# Fitting a nanobody to ComK

How does a binder cover a surface that is both oily and charged? This site on competence protein ComK from Rummeliibacillus is largely helical, with aromatic rings lying among polar groups. Burying rings is generally favorable, but a polar group stripped of water needs a new partner.

The target sequence: MEIIKIHEFYLTPDICMLKPILVDKRNYSLVIELNRQYIVSCTVTRLINYICTSLGTSLDISLEYSNYVFSKVNEHAKSDTIIKLPIILTALLQPYIFFPTASPKKKHNAWILWQNFRGHTIMNKQEMGLYFKKGVYIEEQLSFTTLSRQQYYASILYFRHMDEVINRHRKMDNRSIIERGLFLMT

The starting nanobody: EVQLVESGGGLVKPGGSLRLSCAASGFTLSRYHNFWFRQAPGKEREFVSAISRSGGTHYADSVKGRFTISRDNAKNSLYLQMNSLRAEDTAVYYCVTLENSDDGIKLYWGQGTLVTVSS

A model of the two together, with the target as the first chain:
Amino acid sequence: MEIIKIHEFYLTPDICMLKPILVDKRNYSLVIELNRQYIVSCTVTRLINYICTSLGTSLDISLEYSNYVFSKVNEHAKSDTIIKLPIILTALLQPYIFFPTASPKKKHNAWILWQNFRGHTIMNKQEMGLYFKKGVYIEEQLSFTTLSRQQYYASILYFRHMDEVINRHRKMDNRSIIERGLFLMT
Amino acid sequence: EVQLVESGGGLVKPGGSLRLSCAASGFTLSRYHNFWFRQAPGKEREFVSAISRSGGTHYADSVKGRFTISRDNAKNSLYLQMNSLRAEDTAVYYCVTLENSDDGIKLYWGQGTLVTVSS
């Protein structure tokens, strides 16, 4: 299995999961994509933050945005969720939504790209089979309650983003209309 | 052709109840995540309630305890029971389904049903 350095990594739409792996007692990242797998010689936390910073944000900033979105929906979000929310990365042609399997502070936490995630099967109370596009299948230590919550949160971030895109276009149109209106009023 | 058709909206006094229905055709609701959203005049659309494929439910805090989402798989229909209605619940209510397929993410929106809560 190929091992690369963090600066050789680039984000693709083919990502399914970033999960921790031990390589010679070191905490590296296994990157599972639709057609390949490889290892990045850094922790999962460093890798997700590297992805964020390469897109002009940080993991902490992206989590703060998510917490803001959910404070409008769930008044209890700040008690339990500021560090266990999906993040949305919007500097690309399409948004990328990553959701965690546990608290980002936990060594066993993995990140799943929501767009390539298709569904699940329950193996037991603590274990899930995860289905992705193109027949990719991964077994993970993950409760149904956690997975269900993450799917809901990811959907809300997606809806919010799509509304912001539509509203941004309308504001640009309204600005043009206002400029034309100023000519007419003068 | 995929369609979502909402019904059950109307005029109701504060404290009253309404039950919204959403009939789906051209696909099976229970294979996807289903949602109710609402939009009041001059405001952004806001999340109301969700039911997952597996039947897990979620609610916006503003409606929790007053609204109940349900799905009847035999009738391929989604419902929203709204109790203890308030003036701020006045909005157009939309049934929404999120499909995440190999061809990408698709959102199916109904045309909406108007709920007016007024004395």

Every structure here is a computed model, so every binding outcome is a prediction rather than a measurement. Numbering runs sequentially along each chain, not by an antibody scheme. Each mutation is made in the running best, initially the starting nanobody.

## 1. Aspartate 102 to tyrosine

In the binder's CDR3 loop, Asp102 forms a salt bridge with target Arg118. How would binding shift with tyrosine here?

It would likely weaken sharply. The mutant has no reliable modeled pose, so blaming the lost charge pair is only an inference.

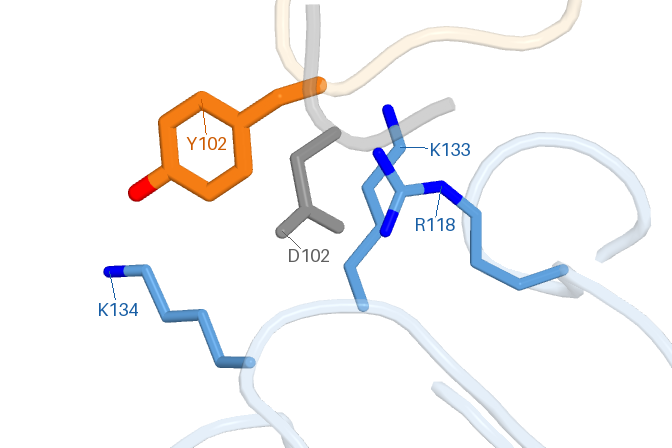
Aspartate 102 to tyrosine, with the old side chain gray, the new one orange, and target Arg118, Lys133 and Lys134 blue. Only one of the repeated predictions is pictured each time, with dashes for its possible hydrogen bonds; only those that persist from model to model count as bonds in the text.

## 2. Phenylalanine 35 to methionine

Phe35, in CDR1, rests against target Ser155 and Phe159. Is methionine an improvement or a regression?

A large predicted regression, with no dependable placement on the target. A flexible chain may be a poor substitute for a flat ring.

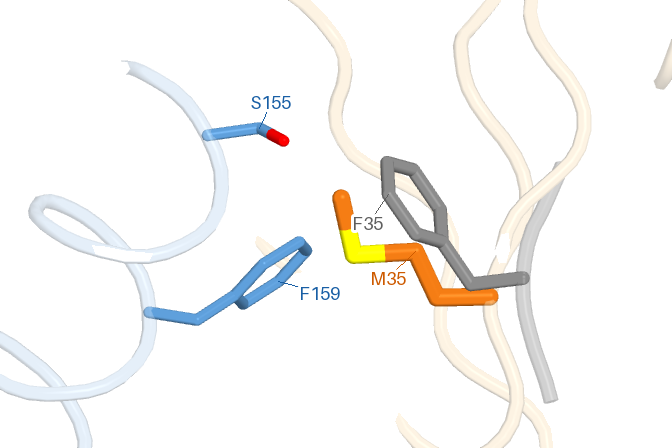
Phenylalanine 35 to methionine, beside target Ser155 and Phe159.

## 3. Valine 96 to methionine

Val96, in CDR3, also touches target Phe159. Does methionine compromise binding?

Yes, predicted binding suffers badly, and the pose becomes uncertain. Perhaps the longer chain cannot fit where compact valine does.

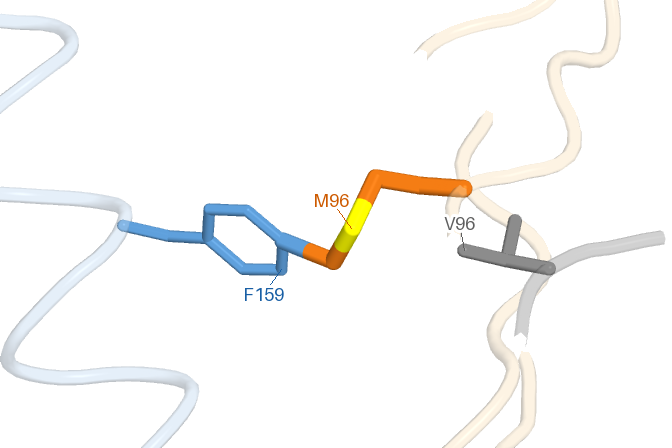
Valine 96 to methionine, beside target Phe159.

## 4. Histidine 33 to methionine

His33, in CDR1, only grazes target Gln151. What would methionine do to binding?

It would probably strengthen it greatly, and this mutant becomes the running best. Met33 lies against target Gln151 and Tyr152, while binder Tyr59 and Asp61 gain hydrogen bonds to target Asn74. A pliable nonpolar chain seems to fill space that histidine leaves open.

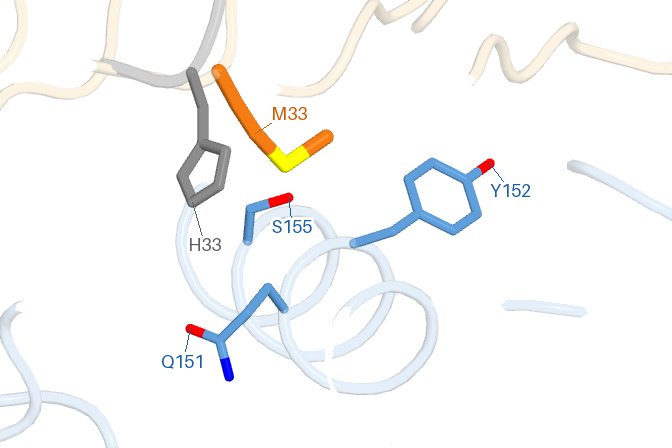
Histidine 33 to methionine, with target Gln151, Tyr152 and Ser155.

## 5. Phenylalanine 35 to methionine, alongside Met33

Binder Phe35 still meets target Ser155 and Phe159. In this new setting, is methionine a gain or a loss?

A large predicted loss. Met35 merely brushes target Ile156, and both it and binder Leu98 lose target Phe159. New salt bridges from binder Glu44 to target Lys72 and Arg160 apparently cannot compensate.

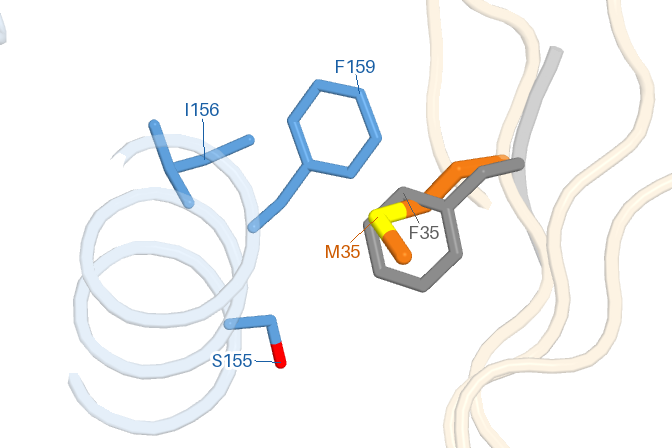
Phenylalanine 35 to methionine, with target Ser155, Ile156 and Phe159.

## 6. Serine 52 to leucine

Ser52, in CDR2, makes no lasting contact with the target. Can you tell whether leucine compromises binding?

It doesn't; it strengthens predicted binding and joins Met33 in the running best. Leu52 reaches target Ser148, plausibly burying more surface, while binder Met33 trades target Tyr152 for Ser155.

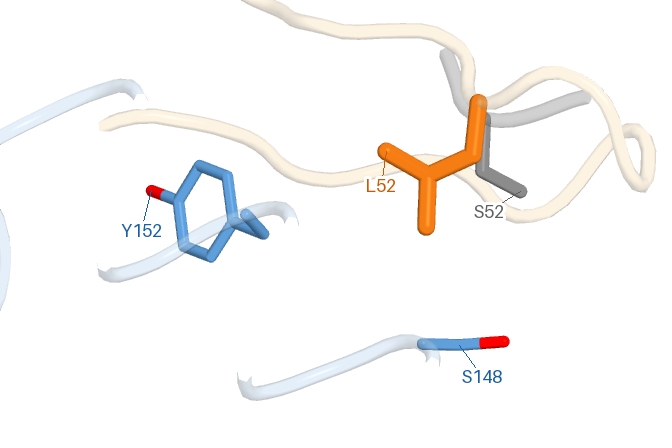
Serine 52 to leucine, near target Ser148 and Tyr152.

## 7. Arginine 53 to lysine

Arg53, in CDR2, hydrogen-bonds to the backbone of target Arg118. How would binding respond to lysine?

It would probably not shift, so arginine stays. Lysine makes the same bond, suggesting that either long, positive donor serves.

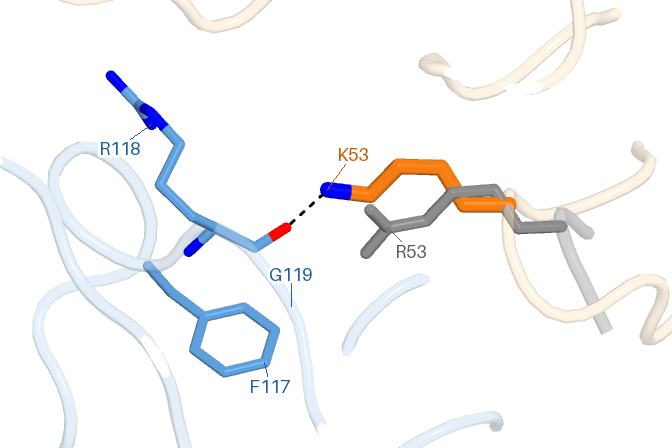
Arginine 53 to lysine, with target Phe117, Arg118 and Gly119.

## 8. Leucine 98 to lysine

Leu98, in CDR3, nestles against target Trp114 and Phe159. Is lysine a step forward or back?

A long step back in predicted binding. No trustworthy pose emerges, but burying a charge among aromatic rings is probably costly.

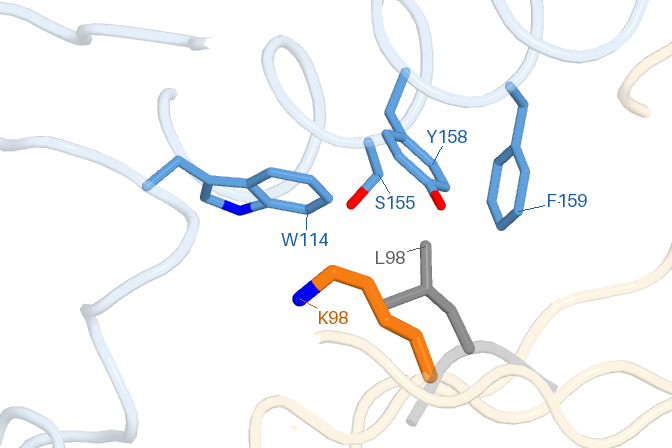
Leucine 98 to lysine, with target Trp114, Ser155, Tyr158 and Phe159.

## 9. Asparagine 100 to tryptophan

Asn100, in CDR3, hydrogen-bonds to target Arg118 and the backbone of target Trp114 and Phe117. Does tryptophan harm binding?

Yes, severely, by prediction. The ring leans on target Trp114 and Arg118, but those hydrogen bonds vanish, along with binder Asp102's salt bridge and the bonds to target Asn74. Bulk seems unable to replace this polar network.

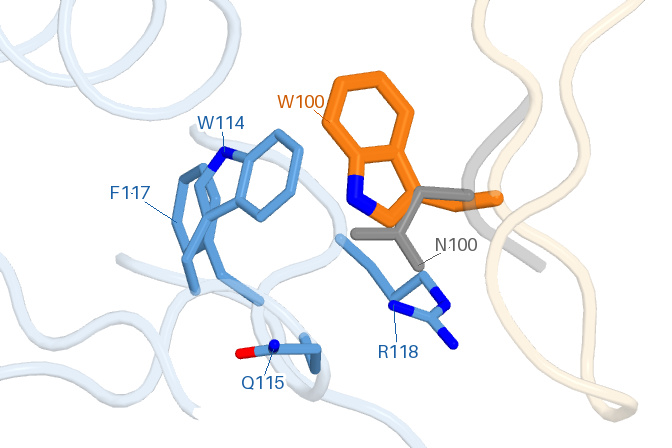
Asparagine 100 to tryptophan, with target Trp114, Gln115, Phe117 and Arg118.

## 10. Phenylalanine 35 to tryptophan

Binder Phe35 sits against target Ser155 and Phe159. How would binding shift with tryptophan?

It would likely weaken greatly. Trp35 touches target Tyr152, Ser155 and Ile156 but, like methionine, misses Phe159. That shared loss suggests that the pairing of the two phenylalanine rings matters.

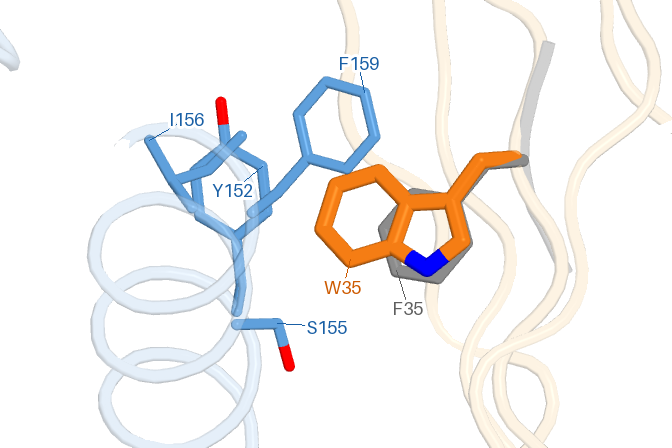
Phenylalanine 35 to tryptophan, with target Tyr152, Ser155, Ile156 and Phe159.

## 11. Serine 101 to arginine

In the running best, CDR3's Ser101 hydrogen-bonds through its backbone to target Arg118. Is arginine an improvement or a regression?

Neither; it is predicted to perform on par, and serine stays. The backbone now bonds to target Lys133, so the side chain may matter little.

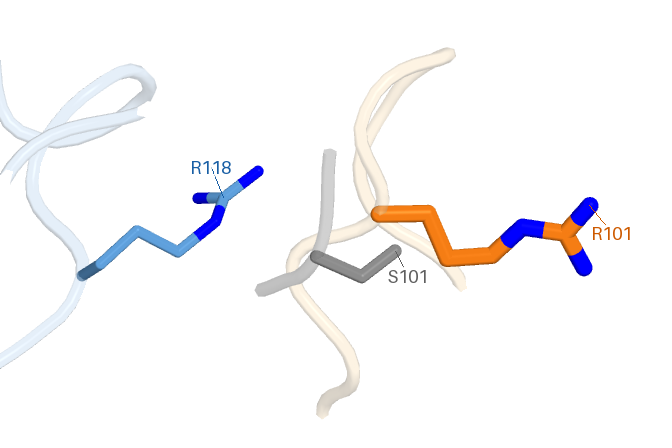
Serine 101 to arginine, near target Arg118.

## 12. Serine 101 to asparagine

Given that backbone bond from binder Ser101 to target Arg118, does asparagine compromise binding?

No, predicted binding is intact, though the mutation is not kept. Asn101 only skims target Lys133, suggesting that the original bond is dispensable.

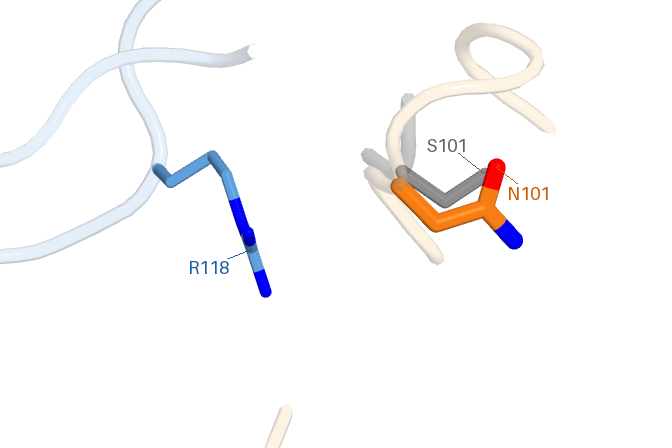
Serine 101 to asparagine, near target Arg118.

## 13. Alanine 50 to phenylalanine

Ala50, in CDR2, touches target Tyr152. What would phenylalanine do to binding?

It would likely weaken it greatly. Phe50 contacts target Gln151 and Tyr152, but binder Met33 leaves target Gln151 and Ser155 for Trp114, and binder Tyr59 loses its bond to target Asn74. The ring may crowd its neighbors out of position.

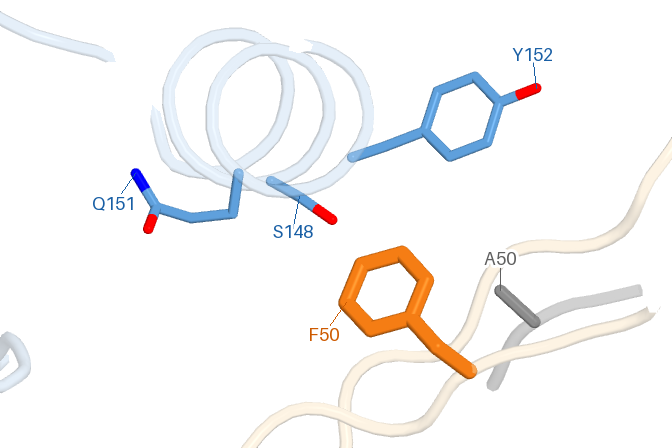
Alanine 50 to phenylalanine, with target Ser148, Gln151 and Tyr152.

## 14. Histidine 58 to phenylalanine

His58, in CDR2, also lies against target Tyr152. Is phenylalanine here an improvement or a regression?

A predicted improvement, carried into the running best. Phe58 covers target Ser148 and Arg149 as well as Tyr152, and binder Arg45 regains a salt bridge with target Asp163. The larger, less polar ring probably suits this helix face better.

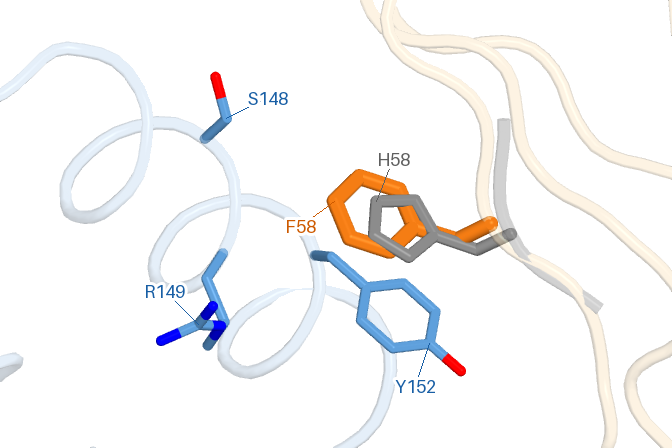
Histidine 58 to phenylalanine, with target Ser148, Arg149 and Tyr152.

## 15. Isoleucine 105 to valine

Ile105, in CDR3, contacts target Trp114, Gln115 and Tyr158. Does valine undermine binding?

No, computed binding holds level, and isoleucine stays. Valine loses target Gln115 but keeps both aromatic partners, which may be what counts.

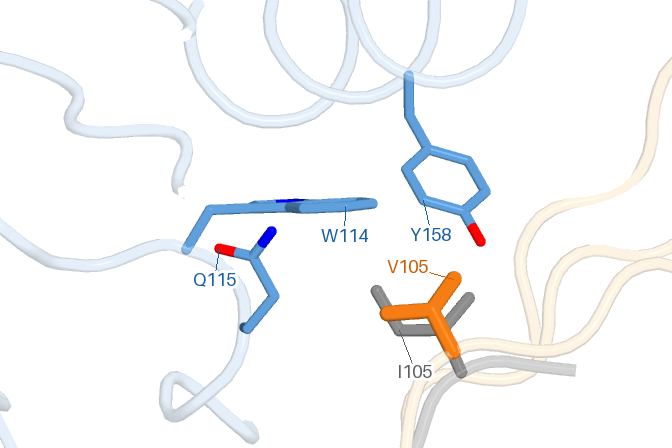
Isoleucine 105 to valine, with target Trp114, Gln115 and Tyr158.

## 16. Phenylalanine 58 to tyrosine

Binder Phe58 spans target Ser148, Arg149 and Tyr152. How would binding shift with tyrosine?

It would probably not shift, so phenylalanine remains. Tyr58 adds hydrogen bonds to target Ser148 and the Arg149 backbone, but these may only repay the cost of taking its hydroxyl out of water.

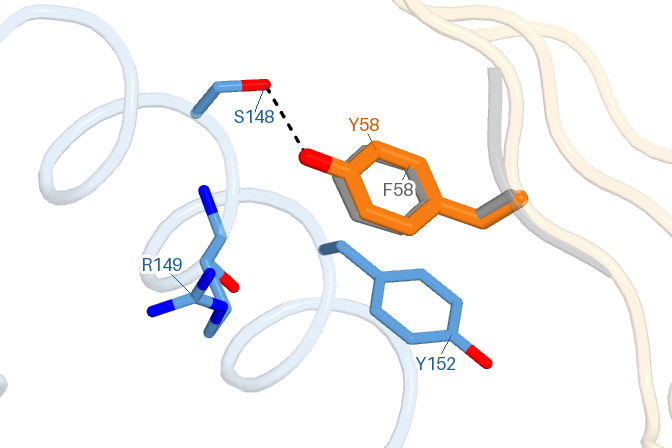
Phenylalanine 58 to tyrosine, with target Ser148, Arg149 and Tyr152.

## 17. Aspartate 103 to glutamate

Asp103, in CDR3, has no consistent target partner. Is glutamate a gain or a loss?

Neither is predicted, and aspartate stays. Glutamate keeps the charge and finds no partner either, which likely explains the tie.

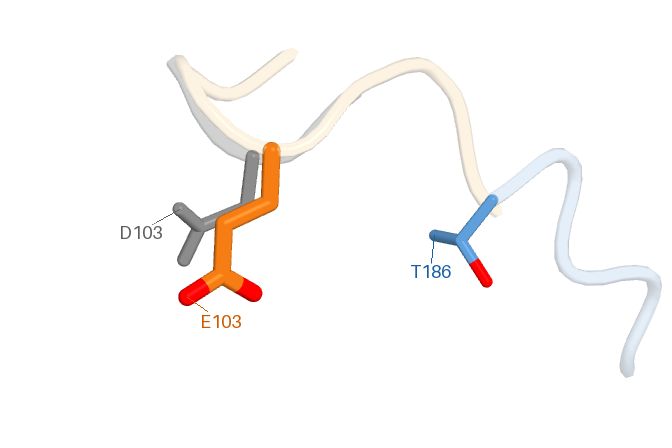
Aspartate 103 to glutamate, shown with target Thr186.

## What the predictions favor

The overall best combines histidine 33 to methionine, serine 52 to leucine and histidine 58 to phenylalanine. It is predicted to bind far better than the start, through a confidently modeled interface.

Its sequence: EVQLVESGGGLVKPGGSLRLSCAASGFTLSRYMNFWFRQAPGKEREFVSAILRSGGTFYADSVKGRFTISRDNAKNSLYLQMNSLRAEDTAVYYCVTLENSDDGIKLYWGQGTLVTVSS

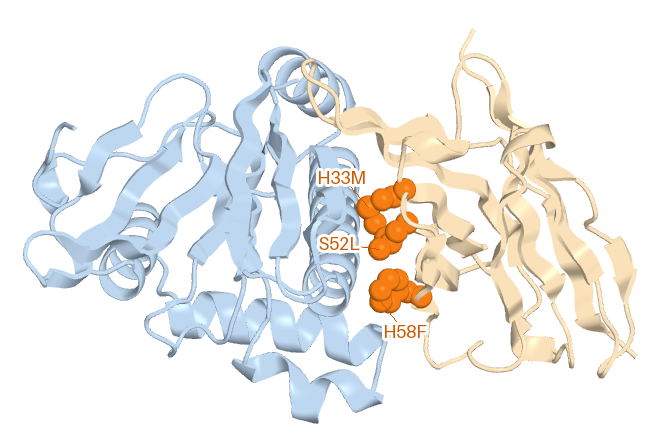
The final complex, with target pale blue, binder pale orange and mutated side chains as orange spheres.

The predictions favor a closely fitted nonpolar core around target Phe159 and Trp114, including binder Phe35, Val96 and Leu98. Binder Phe37, Phe47 and Leu107 add contacts but remain untested. Along target Ser148 to Ser155, hydrophobic side chains at binder positions 33, 52 and 58 are favored, with a small residue at 50. The target's polar patch around Arg118 appears to want hydrogen bonds from binder Asn100 and a negative charge at 102.

Binder positions 53, 101, 103 and 105 tolerate the substitutions tried. The models argue against replacing the ring at 35, lengthening 96, charging 98, or putting bulky aromatics at 50, 100 or 102.